# Reading a nanobody interface one change at a time: 4-hydroxyphenylacetate 3-monooxygenase, reductase component

The target is the reductase component of 4-hydroxyphenylacetate 3-monooxygenase from Pseudomonadota. All structures and outcomes below were computed from models of the interface; none was measured in an experiment.

Target sequence: MNDTPLKDDMLQAMRRLAKSVTIITTSNGQQRFAMSATAVDSLSTEPPSLLICVNKTASLHAVLDAGADFCVNILGLQQEELSHLCSGPIKGEARFQRGDWRQSEDGIPYLADAQSAILCQQDGKFSYGTHSIFIGRIRQIHNSEEITPLVYLNGAYTTTAATPLAVAG

Starting nanobody, the first reference, numbered sequentially along the chain: EVQLVESGGGLVQAGESLRLSCAASGSIAGAPLVGWYRQPPGKQREGVAAIIMGTIIAYAESVKGRFAISKANAKNTVYLQMNSLRPEDTAVYYCKVLEENAEYWGQGTQVTVSS

The predicted pose of the binder on its target:
């Protein structure tokens, strides 16, 4: 049968869902890997934990599938170039040529000037459709002082408004 | 505090089925993750099946199509139906409930699948 209109409607619906832009980073002990991603969400505060959804065709998927730890690097406004680099045709170590990349004690790359670099120990992997869900038990966090996230909305990069909306009372 | 008690493990032949149960002493309805993990002999613990964020049901690749997770919120119970069992499914199976502010594990139940 043909592709369903529902798939097209889903793609359109997802353009309305604003998401913080991240770079997922990991290592197999020999090489470093980075991929731009927006499929990240919190799970629990005790233990502190999150999940990420990774397409099985992504180059870092095999590394995570083997059980590697990883970092979620939440990007700031000025880091759009890094997102393009880590989602485009450039592969491998070349993705680390821009940005203040450092290495955790366990050998995982993290972005020192990210909005937040969230270092995770992998605590579960599960498959759903074209993607795997990886559970991360948070081990260490590096936060920037100001909150100025890079946002992806309707196929484009943007940011949040400077002034919070009024709280209804 | 939630206590988890697994049951339903045992020795079976390859190709047979088992149903594991995990009874919780409190509500599991709002937990961000409810699931089953297993630890094969001499190996690290691995995820088997989970209900994530209350609605997403996902499985380890090695068990898809053979295992089914479910929960009965009214009974505070999580189930794992294991069909077409293989020797490599031999492990201690643990129930896990991850709440927003706590992680709970059961004591484990042994499943042994002979060839």
């Amino acid at each position: 049968m043909n592709d369903t209109p529902l798939k097209d409607d889903m793609l359109q619906a997802m353009r309305r869902l604003a998401k913080s832009v991240t770079i997922i980073t990991t290592s197999n002990g020999q090489q470093r890997f980075a991929m731009s991603a927006t499929a990240v969400d919190s799970l629990s505060t005790e233990p502190p934990s999150l999940l990420i959804c990774v397409n099985k065709t992504a180059s870092l998927h095999a590394v995570l599938d083997a059980g590697a730890d990883f970092c979620v690097n939440i990007l700031g406004l000025q880091q759009e170039e890094l997102s393009h680099l880590c989602s485009g045709p450039i592969k491998g170590e070349a993705r680390f040529q821009r940005g203040d990349w450092r290495q955790s004690e366990d050998g995982i790359p993290y972005l020192a000037d990210a909005q937040s670099a969230i270092l995770c120990q992998q605590d579960g992997k599960f498959s759903y459709g074209t993607h795997s869900i990886f559970i991360g038990r948070i081990r260490q966090i590096h936060n920037s002082e100001e909150i100025t996230p890079l946002v992806y909305l309707n196929g484009a990069y943007t940011t949040t408004a400077a002034t919070p909306l009024a709280v209804a009372g | 505090e939630v206590q988890l008690v697994e049951s339903g493990g045992g020795l079976v032949q390859a190709g047979e089925s088992l149903r594991l149960s995990c009874a919780a002493s409190g509500s599991i309805a709002g937990a961000p993750l409810v699931g089953w993990y297993r630890q094969p002999p001499g190996k690290q613990r691995e995820g088997v099946a989970a209900i994530i964020m209350g609605t997403i049901i996902a499985y380890a690749e090695s068990v898809k199509g053979r295992f089914a997770i479910s929960k009965a919120n009214a009974k505070n119970t999580v189930y794992l139906q294991m069909n077409s069992l293989r020797p490599e499914d031999t492990a201690v199976y643990y129930c896990k409930v991850l709440e927003e502010n706590a992680e709970y594990w059961g004591q484990g139940t042994q499943v042994t699948v002979s060839s």

## 1. I to L at position 52

This design carried one change, I to L at position 52 in the second binding loop (CDR2). The predicted effect was neutral, and the reference stayed as it was. I52 sat against the target's I133, and L52 did the same. The binder's neighbouring M53 lost its contact with the target's L43, without a visible cost. Leucine and isoleucine are equally large and nonpolar, which probably explains the small difference.

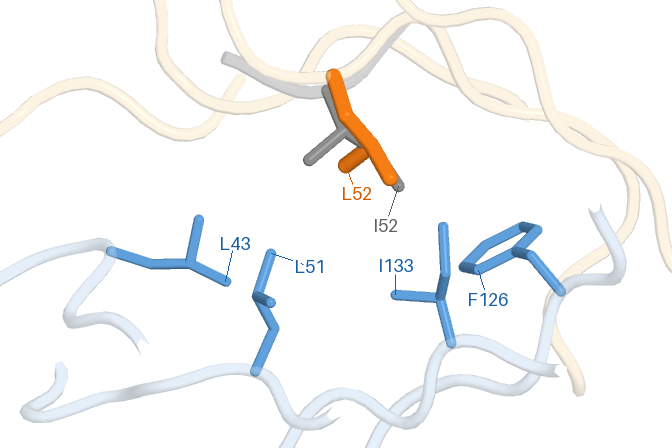
I to L at position 52, with the old side chain in gray, the new one in orange and the target's L43, L51, F126 and I133 in blue. Here and below, any dashes link polar atoms that lie close in one sampled model; a bond that most other predictions lack is treated as absent in the text.

## 2. Y to M at position 59

The change was Y to M at position 59, near the end of CDR2. The design underperformed the reference in silico and was set aside. Y59 had paired with the target's S127, backbone to backbone. The model could not place M59 reliably, so that hydrogen bond could no longer be counted on. Methionine has a backbone too, so the side chain must matter indirectly; losing the aromatic ring is a likely reason.

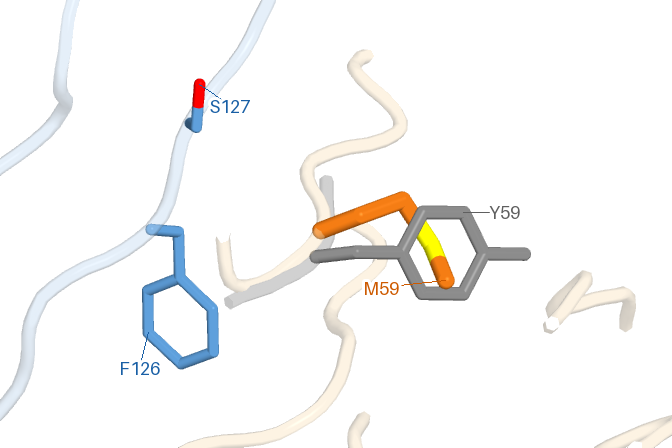
Y to M at position 59, shown with the target's F126 and S127.

## 3. L to M at position 98

Here L became M at position 98, in the third binding loop (CDR3). The modelled interaction got weaker, and the reference was kept. L98 had rested on the target's L43, S44 and P47, while M98 had no dependable placement. Methionine is also nonpolar, so lost greasiness is a poor explanation. The different shape of its side chain is a more plausible one.

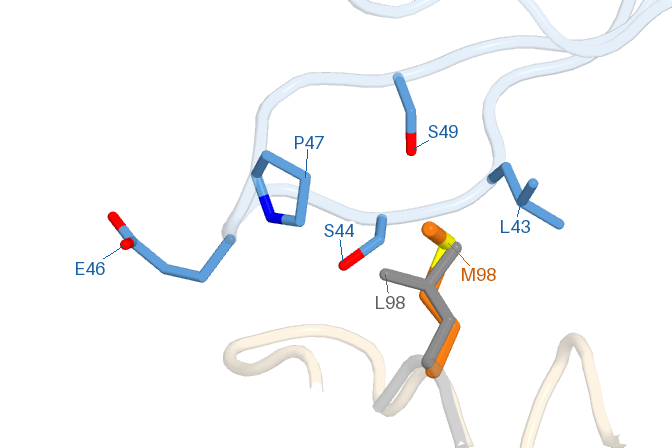
L to M at position 98, shown with the target's L43, S44, E46, P47 and S49.

## 4. I to K at position 56 and L to W at position 98

Two changes were made together: I to K at position 56 in CDR2, and L to W at position 98 in CDR3. The predicted effect was negative, and neither change was kept. I56 had been in contact with the target's Y128, and L98 with L43, S44 and P47. Neither replacement settled into a trustworthy position. Lysine brings charge to a nonpolar contact and tryptophan brings bulk, so either could have done harm; the pair does not show which did.

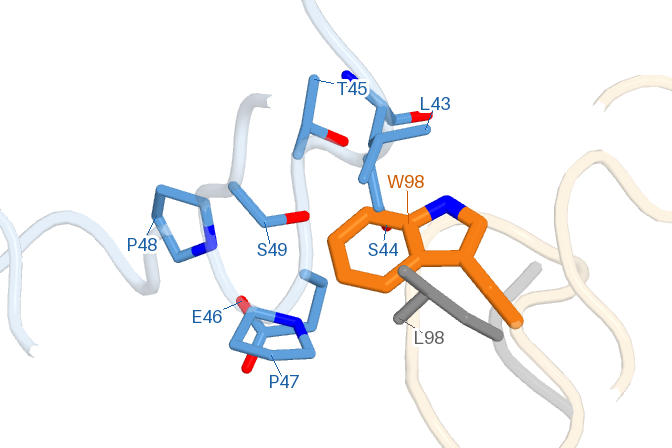
L to W at position 98, laid onto the earlier design's pose, with the target's L43, S44, T45, E46, P47, P48 and S49.

## 5. Y to F at position 59

This design returned to position 59 in CDR2, now with Y to F. It ranked level with the reference in silico, which therefore did not change. The backbone-to-backbone hydrogen bond with the target's S127 was present before and after. Phenylalanine keeps tyrosine's aromatic ring and drops only the hydroxyl, so the hydroxyl appears to add little here.

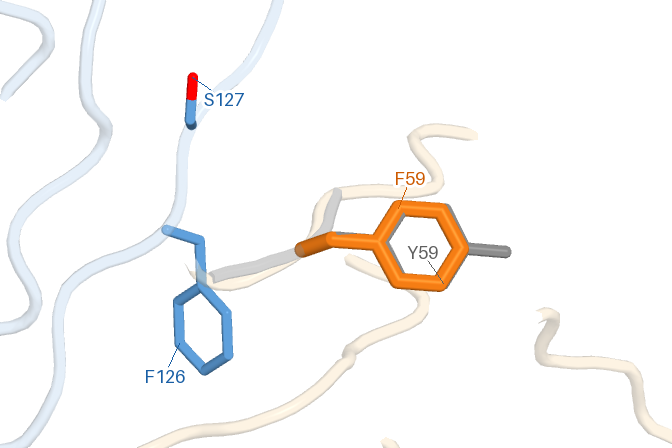
Y to F at position 59, shown with the target's F126 and S127.

## 6. P to S at position 32

The change was P to S at position 32, in the first binding loop (CDR1). No clear effect was predicted, and P32 remained in the reference. P32 had lain against the target's L43. S32 kept that contact, and its side chain added a hydrogen bond to the backbone of L43. Serine is smaller and more polar than proline, so a weaker nonpolar contact may have offset the new bond.

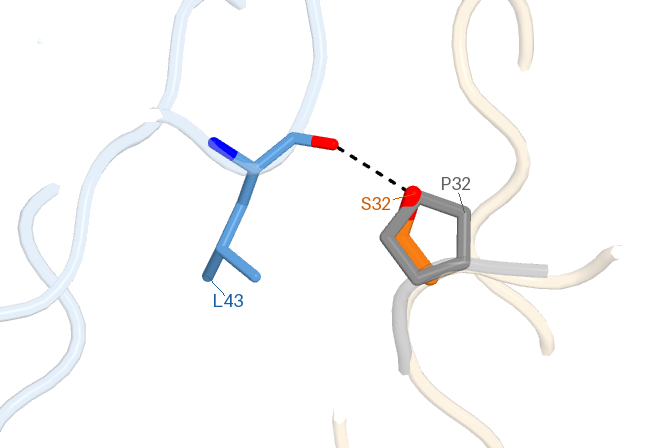
P to S at position 32, shown with the target's L43.

## 7. L to I at position 98

Position 98 in CDR3 was changed again, this time from L to I. The design came out worse than the reference in silico, so L98 stayed. The leucine had covered the target's L43, S44 and P47; the isoleucine could not be placed with confidence. The two side chains have the same size and are both nonpolar, differing only in where they branch. That again suggests this spot is sensitive to shape.

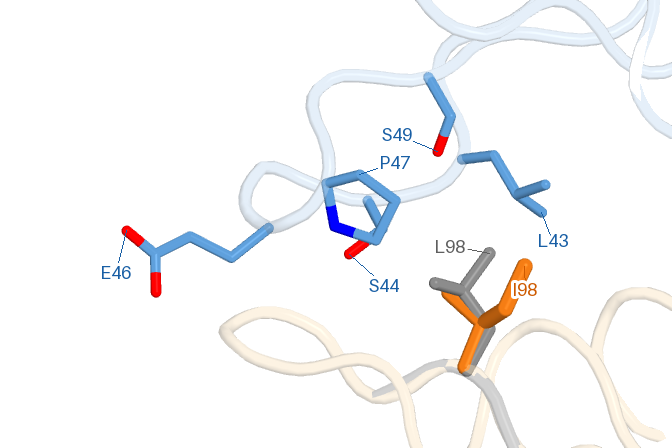
L to I at position 98, shown with the target's L43, S44, E46, P47 and S49.

## 8. A to F at position 58

At position 58 in CDR2, A was replaced by F. The modelled interaction became weaker, and the change was not carried forward. A58 had touched the target's F126 and Y128 with its small side chain. F58 found no reliable position, although an aromatic, nonpolar residue might seem a natural partner for F126 and Y128. Its size is the likely problem.

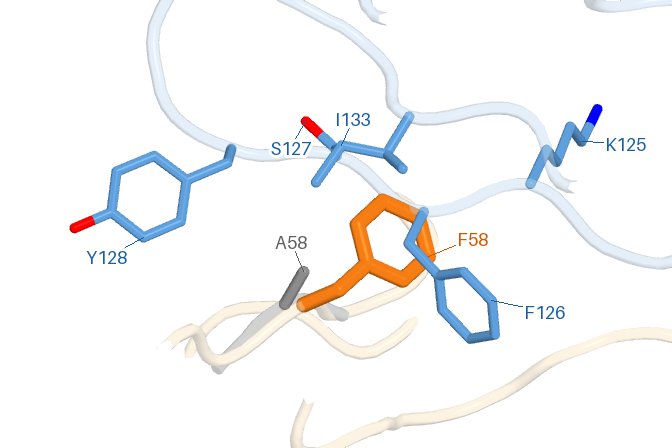
A to F at position 58, laid onto the earlier design's pose, with the target's K125, F126, S127, Y128 and I133.

## 9. P to K at position 32

This design changed P to K at position 32 in CDR1. The predicted effect was strongly positive, and the design became the new reference, so K32 was carried forward. Yet the listed contact was the same: P32 had lain against the target's L43, and so did K32. The contacts therefore do not explain the size of the gain.

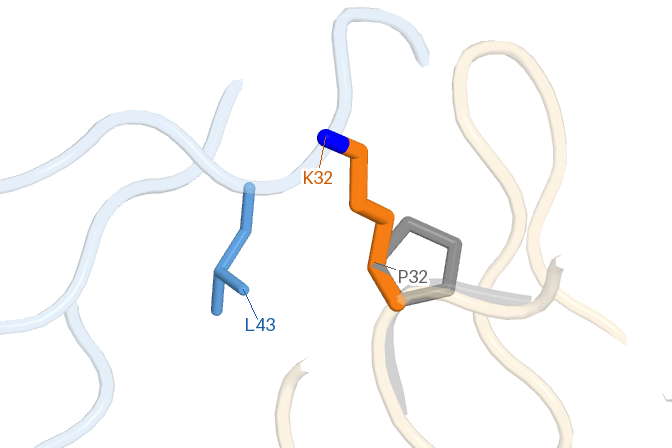
P to K at position 32, shown with the target's L43.

## 10. A to R at position 58

With K32 in place, A was changed to R at position 58 in CDR2. The design fell far behind the reference in silico and was dropped. A58 had been in contact with the target's F126 and Y128, whereas R58 could not be positioned reliably. Arginine is both long and charged, a poor match for a place where a small nonpolar side chain had met two aromatic ones.

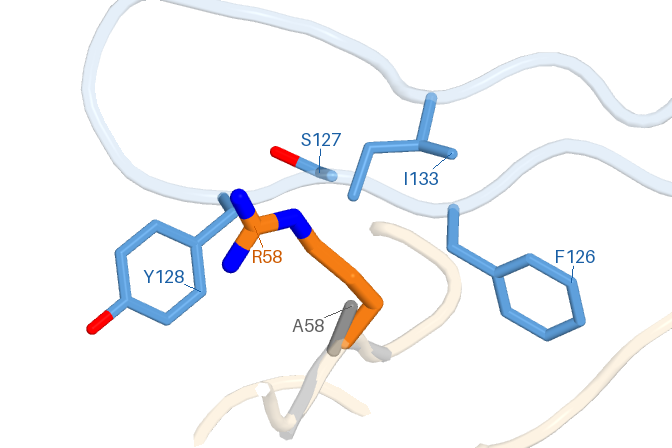
A to R at position 58, laid onto the earlier design's pose, with the target's F126, S127, Y128 and I133.

## 11. M to L at position 53 and A to G at position 58

Two CDR2 changes were combined: M to L at position 53 and A to G at position 58. The design outperformed the reference in silico, and both changes were carried forward with K32. M53 had met the target's L43; L53 met L43 and also L51. A58's contacts with F126 and Y128 shrank to a faint touch on F126 and S127 from G58, while the binder's I52 gained contact with F126. The added nonpolar contact may have helped, but the two changes were not separated.

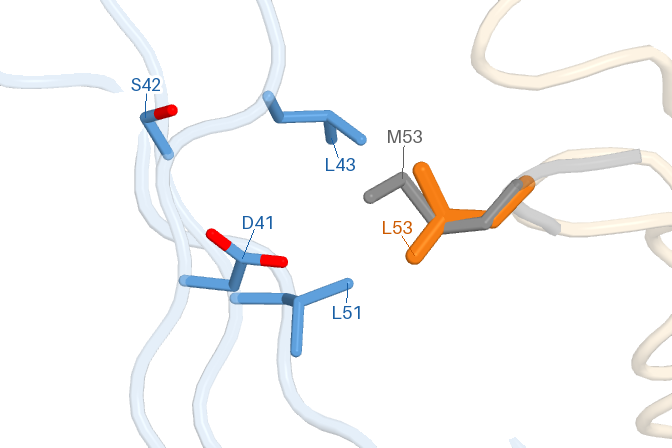
M to L at position 53, shown with the target's D41, S42, L43 and L51.

## 12. I to Y at position 52 and G to E at position 58

This design paired I to Y at position 52 with G to E at position 58, both in CDR2. A large negative effect was predicted, and the reference stood. I52 had been nestled against the target's F126 and I133, and G58 had only grazed F126 and S127. Neither Y52 nor E58 could be placed dependably. Both are larger and more polar than the residues they replaced, which probably suits this nonpolar area badly, though their shares of the loss are unknown.

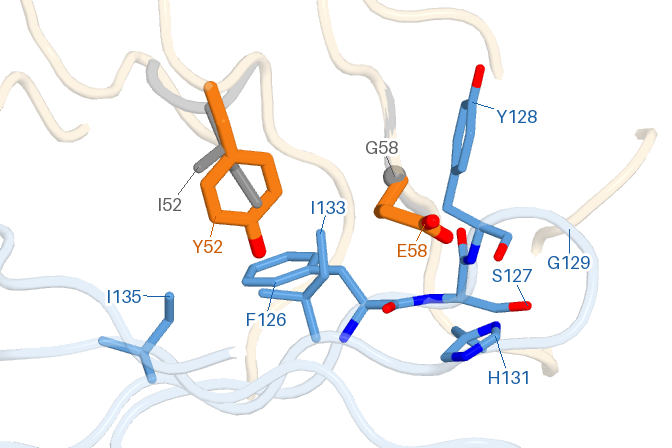
I to Y at position 52 and G to E at position 58, laid onto the earlier design's pose, with the target's F126, S127, Y128, G129, H131, I133 and I135.

## 13. I to P at position 57

The change was I to P at position 57 in CDR2. The modelled interaction got stronger, and P57 joined K32, L53 and G58 in the reference. I57 had made only slight contact with the target's S127 and Y128; P57 lay firmly against Y128. Proline's nonpolar ring is a reasonable partner for an aromatic side chain, which may account for the gain.

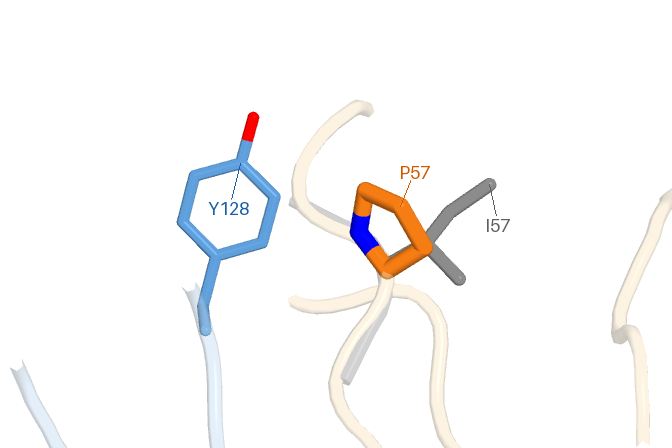
I to P at position 57, shown with the target's Y128.

## 14. E to S at position 100

At position 100 in CDR3, E was changed to S. The design performed about as well as the reference in silico, so E100 was retained. The backbone at this position had made hydrogen bonds to the target's S44 and T45, and all of them remained. Elsewhere, the binder's E61 lost its packing contact with S127. Because the bonds at position 100 came from the backbone, the side chain was probably free to change.

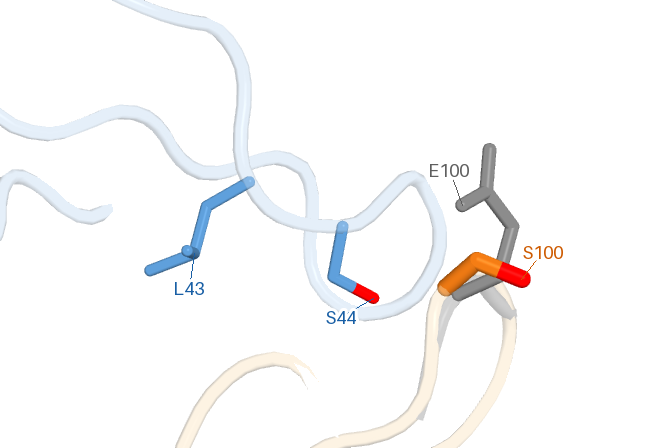
E to S at position 100, shown with the target's L43 and S44.

## 15. K to P at position 32 and G to A at position 58

Two earlier changes were reversed together: K to P at position 32 in CDR1 and G to A at position 58 in CDR2. The design was predicted to be far worse, and the reference kept K32 and G58. P32 still met the target's L43, as K32 had. A58 touched F126, S127 and I133 lightly, where G58 had grazed only the first two. The binder's P57 lost its contact with Y128, while L53 gained L43 and L98 gained P47. This mixed picture does not account for so large a drop, nor does it divide the blame.

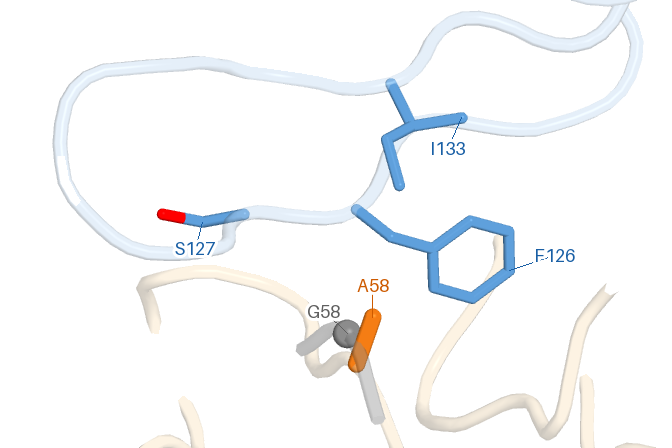
G to A at position 58, shown with the target's F126, S127 and I133.

## The final design

The best-ranked design was the reference left standing after design 13. It carried P to K at 32, M to L at 53, I to P at 57 and A to G at 58, and was predicted to be far better than the starting nanobody. Confidence in its modelled interface was moderate.

Final sequence: EVQLVESGGGLVQAGESLRLSCAASGSIAGAKLVGWYRQPPGKQREGVAAIILGTIPGYAESVKGRFAISKANAKNTVYLQMNSLRPEDTAVYYCKVLEENAEYWGQGTQVTVSS

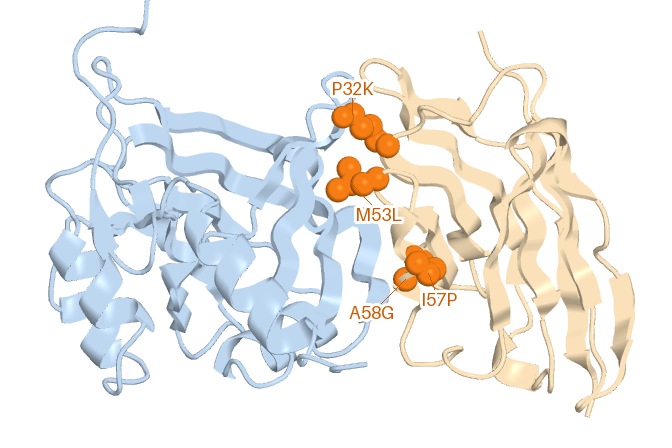
The whole final complex, with the target in pale blue, the binder in pale orange and the side chains that differ from the start as orange spheres.

## What this target wants from a binder

The predictions favor a nonpolar CDR2 surface against the target's F126, Y128 and I133. At position 52, isoleucine and leucine served about equally well, while tyrosine appeared only in a failed pair. Proline at 57 was favored on its own. Position 58 calls for something small: phenylalanine and arginine each failed alone, and glutamate failed in a pair. Glycine looks better than alanine, but it was never tested by itself. Leucine at 53 carries the same doubt.

Position 59 favors an aromatic ring, with or without the hydroxyl. At position 98, leucine is the safest choice: methionine and isoleucine each lost ground, and tryptophan did so alongside another change. Lysine at 32 had the largest favorable effect of any single change, for reasons the contacts leave open.

At position 100 the backbone does the work, so the side chain can vary. The modelled salt bridges from the binder's E61 to K56, K96 to D123 and E103 to R137 were never tested by a change, so keeping them is a sensible precaution, not a demonstrated need. Above all, the predictions advise against bulk or charge at position 58.